Scientist: Which surface of the target does this minibinder cover?

Colleague: It covers an exposed strand edge and the neighbouring helix of an acylphosphatase from an unclassified Chloroflexota, where acidic and hydrophobic side chains mingle. Every structure and outcome here comes from a computational prediction, and none from an experiment.

Scientist: The target sequence is: MPELAYLTATVHGHVKGVYYRAFTSRLAKSLGLRGYVRNLREMNAVQIHAEGPKEKLEELVSQLEVGPPESVVEQIDIDWSAFTGQFSNFEVRS

The starting binder, 73 residues long, is: SEEIERDIREAAELAKAKSRESGSPRRIIIRFIPEPSPNTGEPQIRLRVVQVDATTYENGEGEFEVTVRSSIQ

Predicted complex (target, then binder):
């Protein structure tokens, strides 16, 4: 049985206005992950909440380091926590 | 090199502090200023990435592990 987890990732850098949320949503869906992504108002950051197999969450992180064209990822803060099962899809939030 | 070592220490302390505060595993990933390509001095930009994984154990102690890698943009 795969180990399930909950990931909160905060991605800092030039990541707003460069389709980072759309990139994340497409990637998370392709990995079978559930959760959401949103911009943070007070800082140059995007926050991702994702649940699923830990291996797929690690793959998500690897791709978040790269990001879409025009993005510049400077730092990623990651908090690992217990799987909750609260999400039914992956969505973009404002 | 001294700047990179300081950045690693700062990232490790931050990850440890966050892990202890929350009681959960934390990872901090930092991208550094590009370094010259190792190939014959060509002007090829490589990024050095520092990853710090910090974990708090049930006895309250925290540990961390640092991974340093290079990538080409």
């Amino acid at each position: 049985m795969p180990e399930l987890a909950y990931l909160t990732a905060t991605v800092h850098g030039h990541v707003k206005g460069v389709y980072y949320r759309a990139f994340t949503s497409r990637l998370a869906k392709s990995l079978g992950l559930r959760g959401y992504v949103r911009n943070l108002r007070e800082m140059n950051a995007v926050q991702i909440h994702a649940e699923g197999p830990k291996e797929k969450l690690e793959e998500l992180v690897s791709q978040l380091e790269v990001g879409p064209p025009e993005s510049v990822v400077e730092q990623i803060d990651i908090d690992w926590s217990a799987f909750t099962g609260q999400f039914s899809n992956f969505e973009v939030r404002s | 090199s001294e700047e990179i070592e300081r950045d690693i220490r700062e990232a490790a302390e931050l990850a440890k502090a966050k892990s202890r505060e929350s009681g959960s595993p934390r990872r901090i990933i930092i991208r550094f200023i590009p370094e010259p390509s190792p190939n014959t001095g060509e002007p090829q930009i490589r990024l050095r990435v520092v990853q710090v994984d910090a974990t708090t154990y049930e006895n309250g102690e925290g540990e961390f592990e640092v991974t340093v890698r290079s990538s080409i943009q």

How do they meet?

Colleague: The binder's first strand and the loop before it run alongside the target's strand. Binder Pro25, Arg27, Ile29 and Arg31 make backbone hydrogen bonds with target Trp80, Ile78, Ile76 and Glu74, respectively. Binder Lys18, Arg26, Arg27 and Arg69 form salt bridges with target Asp77, Asp79, Glu58 and Glu65, in that order.

Scientist: Let's call the best design at each point the parent. What does P25D do, in that loop?

Colleague: Predicted affinity decreases sharply. Pro25 rests against target Trp80 as well as bonding to its backbone, whereas the mutant has no reliable placement on the target. A charged aspartate is probably a poor substitute for a rigid, nonpolar ring beside tryptophan.

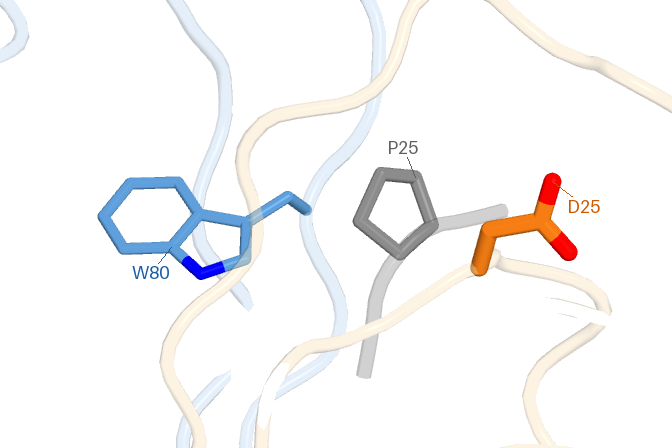
P25D is overlaid on the parent's pose near target Trp80, with the old side chain gray, the new one orange and target residues blue. Only one of the repeated predictions is pictured each time, with dashes for its possible hydrogen bonds; the discussion ignores those that don't recur across predictions.

Scientist: And R48I, in the binder's second strand?

Colleague: It is predicted to bind better, and becomes the parent. Neither side chain steadily touches the target, and binder Ile28 loses its packing against target Asp77, so the contacts don't explain the gain. Isoleucine favors strands and may stabilize the binder's sheet.

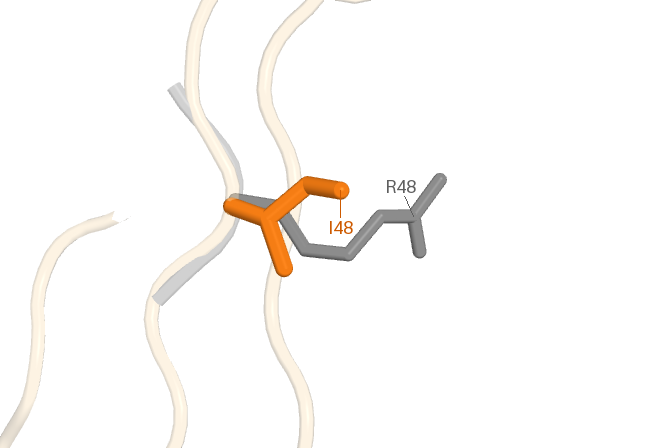
R48I is shown with no target residue close enough to draw.

Scientist: What about K18N, in the binder's first helix?

Colleague: It ranks about the same, so the parent stays. Asparagine gives up the salt bridge to target Asp77, and binder Ser24 loses its hydrogen bond to target Asp79. Both interactions appear dispensable here.

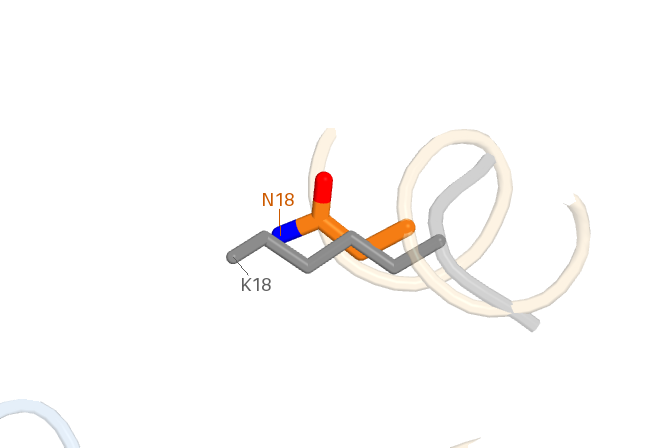
K18N is shown with the parent overlaid on the mutant's pose.

Scientist: How does R69A fare, in the binder's third strand?

Colleague: It is expected to hurt badly. Arg69 pairs with Glu65 on the target's helix, and with alanine the binder finds no convincing docked position. Arginine's reach and charge may secure the binder beyond the paired strands.

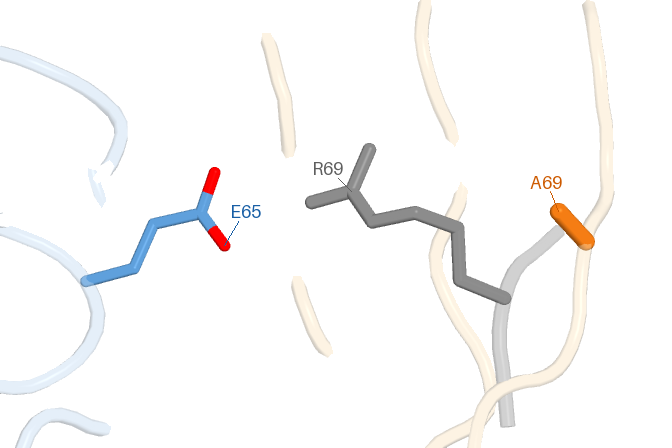
R69A is overlaid on the parent's pose beside target Glu65.

Scientist: What happens with N39E, in a binder loop?

Colleague: Predicted affinity decreases. Neither asparagine nor glutamate keeps a contact with the target. Extra negative charge could be unwelcome when facing an acidic surface, but no contact demonstrates that.

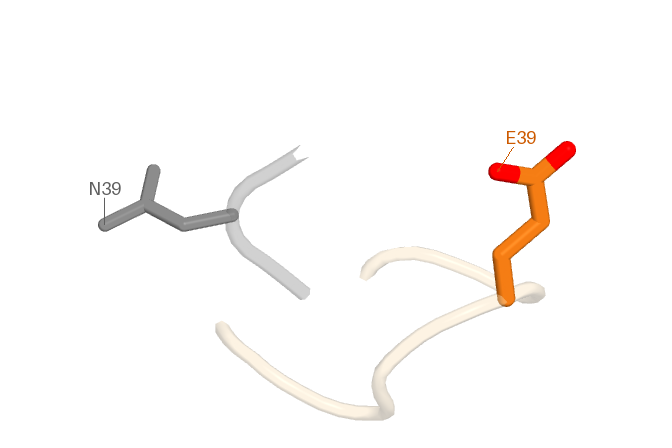
N39E is shown in the mutant's pose with the parent superimposed.

Scientist: And G62I, in the binder's third strand?

Colleague: This is predicted to improve binding, so the parent now carries R48I/G62I. The position has no lasting target contact before or after, though binder Arg31 gains a salt bridge to target Glu65. Replacing flexible glycine with a branched residue may steady the sheet.

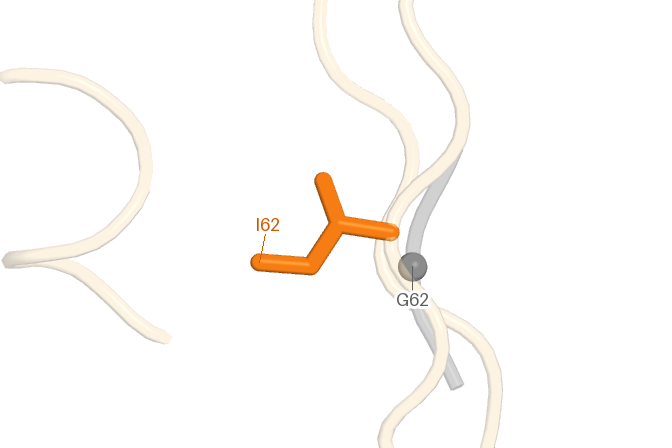
G62I is shown with no target residue in drawing range.

Scientist: What does R27A do in the binder's first strand?

Colleague: The mutant ranks far lower. Arg27 forms a salt bridge with target Glu58 and both packs against and bonds to the backbone of target Ile78. Alanine could in principle keep that backbone bond, yet no dependable pose emerges, suggesting that the long, charged side chain matters.

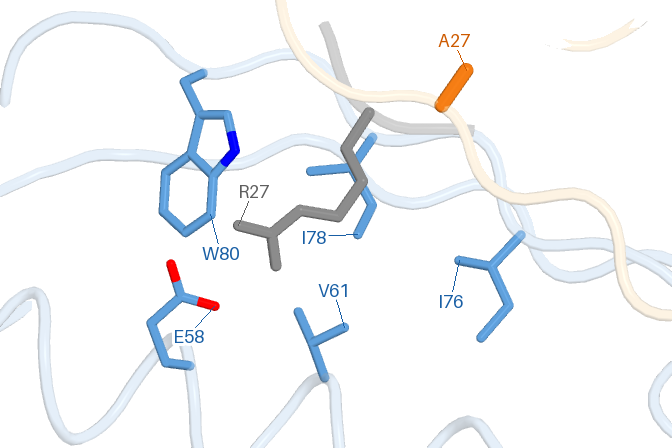
R27A is overlaid on the parent's pose near target Glu58, Val61, Ile76, Ile78 and Trp80.

Scientist: And next door, R26F?

Colleague: It is predicted to bind far worse. The parent's Arg26 pairs with target Asp79, which phenylalanine has no charge to do. That loss is a plausible cause, though the mutant's placement is too uncertain to reveal new contacts.

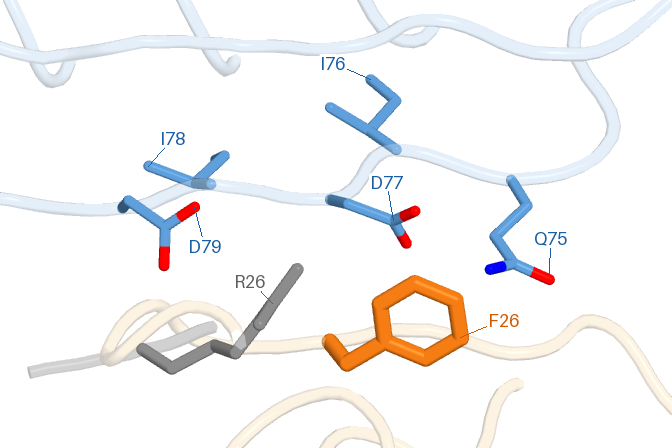
R26F is overlaid on the parent's pose along target residues Gln75 to Asp79.

Scientist: What about R31K, farther along that strand?

Colleague: Predicted affinity decreases steeply. Arg31 lies against target Glu65 and Val73, hydrogen-bonds to their backbones, bridges to Glu65's charge and pairs with Glu74's backbone. Lysine instead touches and hydrogen-bonds to target Gln75. The binder shifts, its Arg27 leaving target Glu58 and Ile78 for Asp79, and its Arg26 approaching the similarly charged target Lys54. Positive charge alone apparently cannot replace arginine's broad hydrogen-bonding tip.

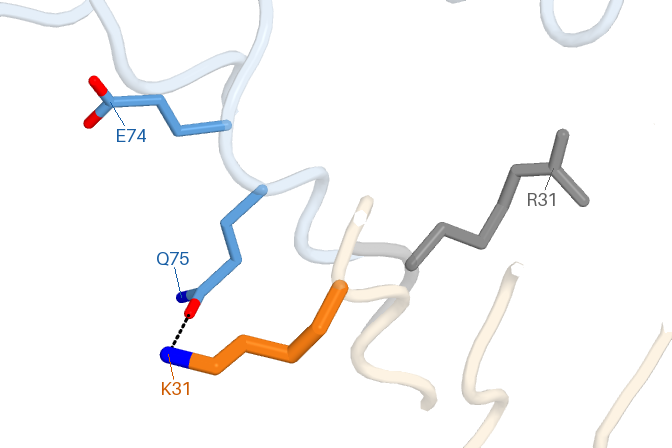
R31K is shown near target Glu74 and Gln75, with the parent overlaid on the mutant's pose.

Scientist: How does the neighbouring mutation I30Y fare?

Colleague: It is predicted to impair binding severely. Ile30 rests on target Gln75, while tyrosine, in a shifted pose, contacts target Val61, Ile76 and Ile78 and bonds to Ile76's backbone. Binder Arg31 picks up target Gln75, and binder Arg27 again trades Glu58 and Ile78 for Asp79. Accommodating the ring seems to cost the original strand alignment.

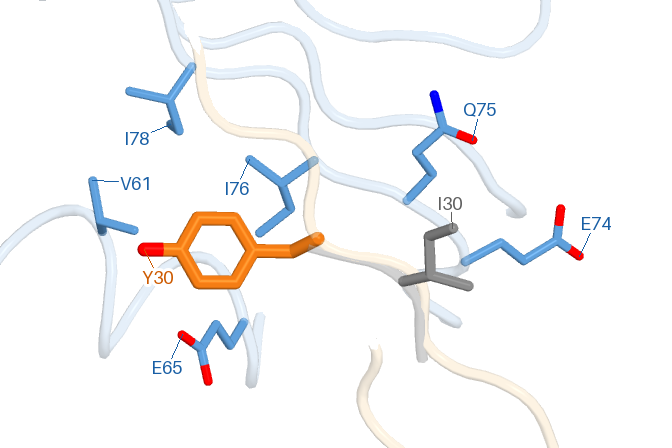
I30Y is shown among target residues including Val61, Gln75, Ile76 and Ile78.

Scientist: What does R26Y give?

Colleague: A mutant that ranks far lower. No trustworthy pose replaces the one with Arg26 bridging to target Asp79. Tyrosine adds a hydroxyl to phenylalanine's ring, but that seems no substitute for a positive charge.

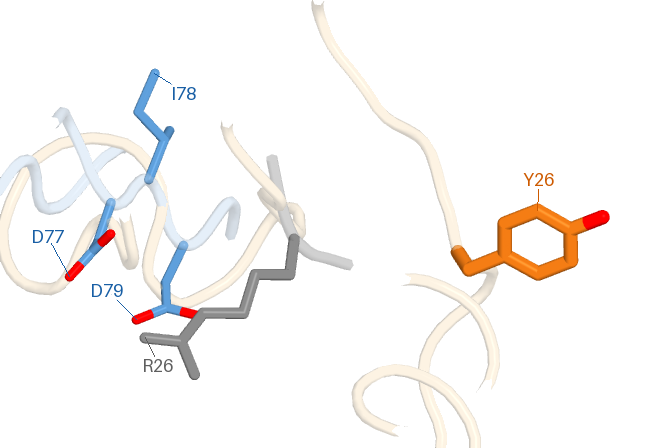
R26Y is overlaid on the parent's pose beside target Asp77, Ile78 and Asp79.

Scientist: And D7R, in the binder's first helix?

Colleague: Predicted affinity increases greatly, making D7R/R48I/G62I the parent. Neither residue holds a steady target contact. Binder Arg26 gains packing against target Asp79, while binder Ile28 leaves target Gln75 and binder Arg31 loses its salt bridge to target Glu65. Those changes hardly explain so large a gain. Reversing the charge may improve longer-range attraction to the acidic surface.

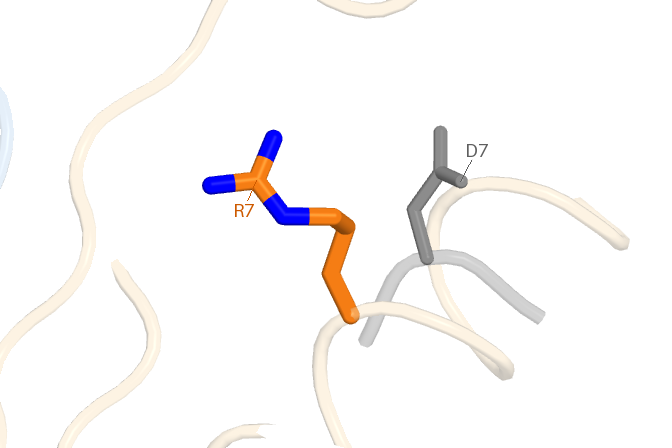
D7R is shown with the preceding parent superimposed on the mutant's pose.

Scientist: What about P43M, in a binder loop?

Colleague: It is expected to hurt considerably. Neither residue engages the target consistently, and binder Ile28, which touches target Asp77 in this parent, switches to Gln75. The contacts leave the loss unexplained, although proline may help hold the loop's shape.

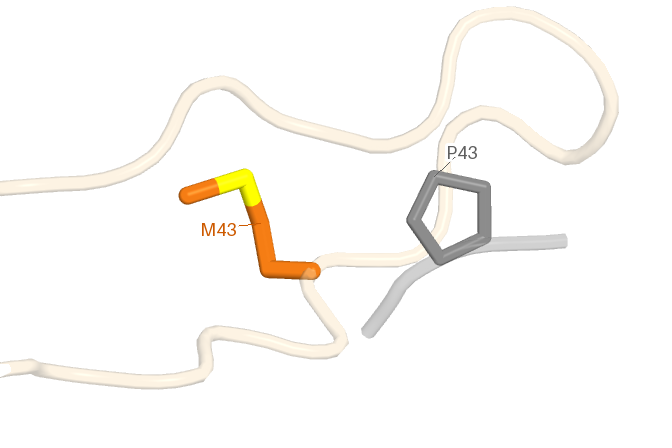
P43M is shown with the parent laid over the mutant's pose.

Scientist: How does N39E behave on this parent?

Colleague: Here it is predicted to bind far worse. The binder's loop position still lacks a steady target contact, and binder Ile28 merely gains packing on target Gln75. Losses in both backgrounds suggest a penalty from charge or loop geometry.

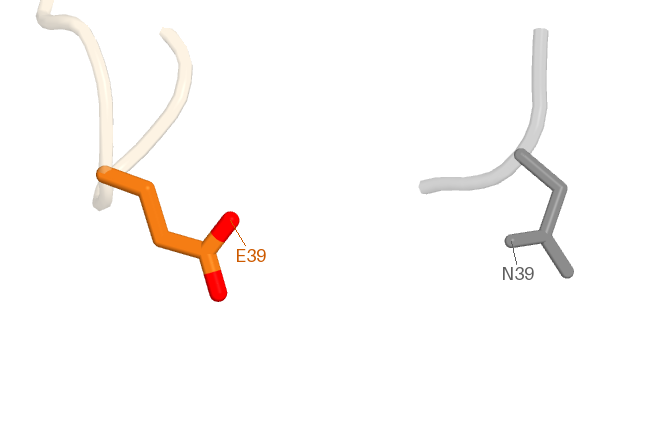
N39E is shown with the current parent overlaid on the mutant's pose.

Scientist: Back in the first strand, what does R26M do?

Colleague: Predicted affinity decreases markedly. Methionine lies against target Ile78 and Asp79 but cannot keep the salt bridge. Binder Pro25 and Ile29 lose their packing on target Trp80 and Ile76, respectively. Binder Ser24 moves its hydrogen bond from Asp79 to Trp80's backbone, and binder Arg7 gains one to target Gln75. Alongside both aromatic mutants, this suggests the position needs charge more than bulk.

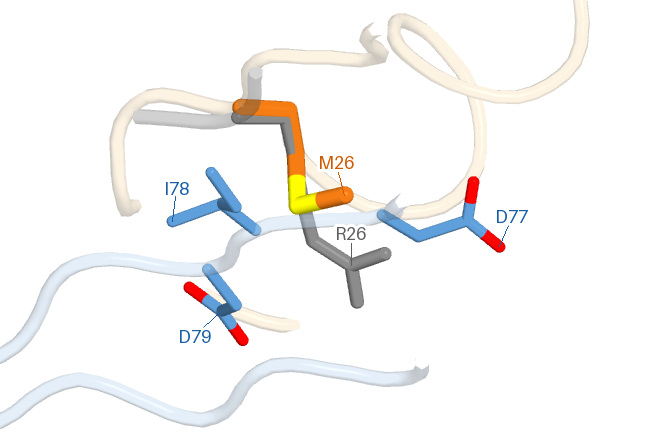
R26M is shown beside target Asp77, Ile78 and Asp79.

Scientist: And I30S, in the same strand?

Colleague: Predicted affinity is essentially unchanged, and the parent keeps isoleucine. Where Ile30 packs against target Gln75, serine only grazes Glu74 and Gln75, and binder Ile28 gains contact with Gln75. The position seems to tolerate shrinking much better than enlarging to tyrosine.

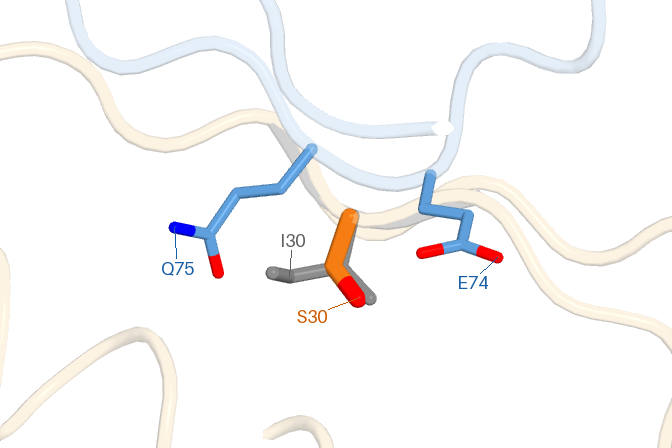
I30S is shown next to target Glu74 and Gln75.

Scientist: What happens with R31N?

Colleague: It ranks far below the parent. Asparagine preserves the hydrogen bonds to the backbones of target Glu65, Val73 and Glu74, but loses arginine's packing against Glu65 and Val73. Binder Ile28 also moves from target Asp77 to Gln75. Taken with lysine, this suggests the site wants arginine's combination of length, charge and hydrogen bonding.

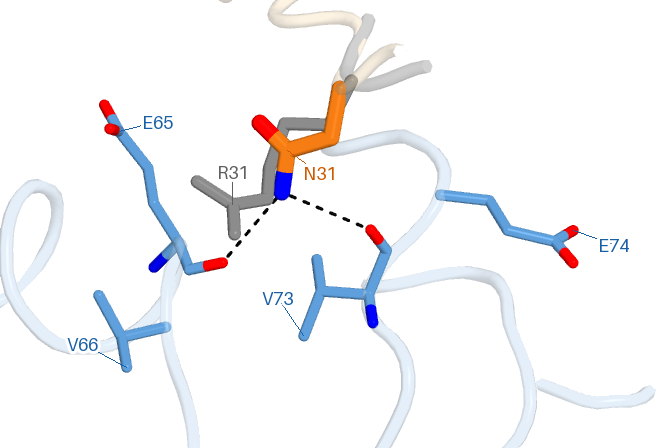
R31N is shown with target Glu65, Val66, Val73 and Glu74.

Scientist: And S22R, in the binder's first helix?

Colleague: It is predicted to impair binding greatly. Serine only brushes target Asp79, and arginine forms a salt bridge with it. However, binder Pro25 loses its packing on target Trp80, and binder Arg69 its bridge to target Glu65. The new pairing may pull the binder away from more valuable contacts.

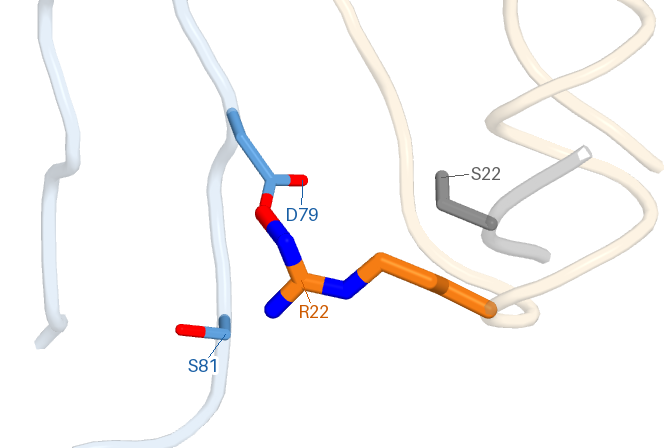
S22R is shown near target Asp79 and Ser81.

Scientist: Which design ranks highest overall?

Colleague: D7R/R48I/G62I, which is predicted to bind far better than the start and has a confidently modelled interface. Its sequence is: SEEIERRIREAAELAKAKSRESGSPRRIIIRFIPEPSPNTGEPQIRLIVVQVDATTYENGEIEFEVTVRSSIQ

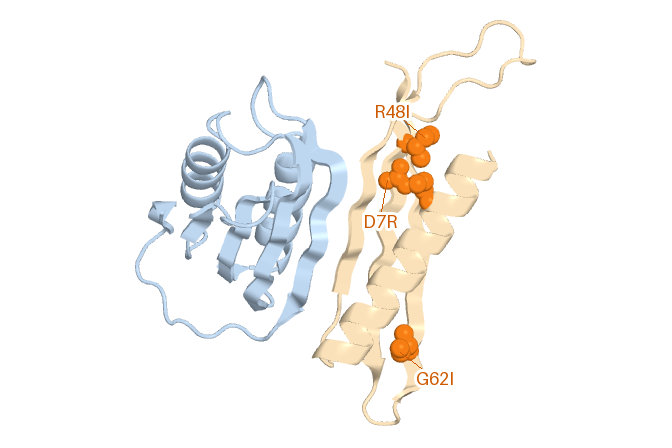
The whole complex shows the target in pale blue and the binder in pale orange, with the D7R/R48I/G62I side chains as orange spheres.

Scientist: So what does this target want from a binder?

Colleague: The predictions favor a strand paired with the target's edge from Glu74 to Trp80, with binder Pro25 against target Trp80 and binder Ile29, which no mutant tests, against target Glu65 and Ile76. They favor arginines around that pairing: binder Arg26 for target Asp79, Arg27 for Glu58, Arg69 for Glu65, and Arg31 for packing and hydrogen bonding at Glu65 and Val73. Binder Lys18 and Ile30 are less demanding, accepting asparagine and serine, respectively.

Away from direct contact, the predictions favor Arg7, Ile48 and Ile62 in the binder, and retaining Asn39 and Pro43. They disfavor replacing the interface arginines, even with lysine at binder position 31, as well as acidic residues at 25 or 39, tyrosine at 30 and arginine at 22. An added contact is not expected to help when it displaces those that hold the binder along the target's strand and helix.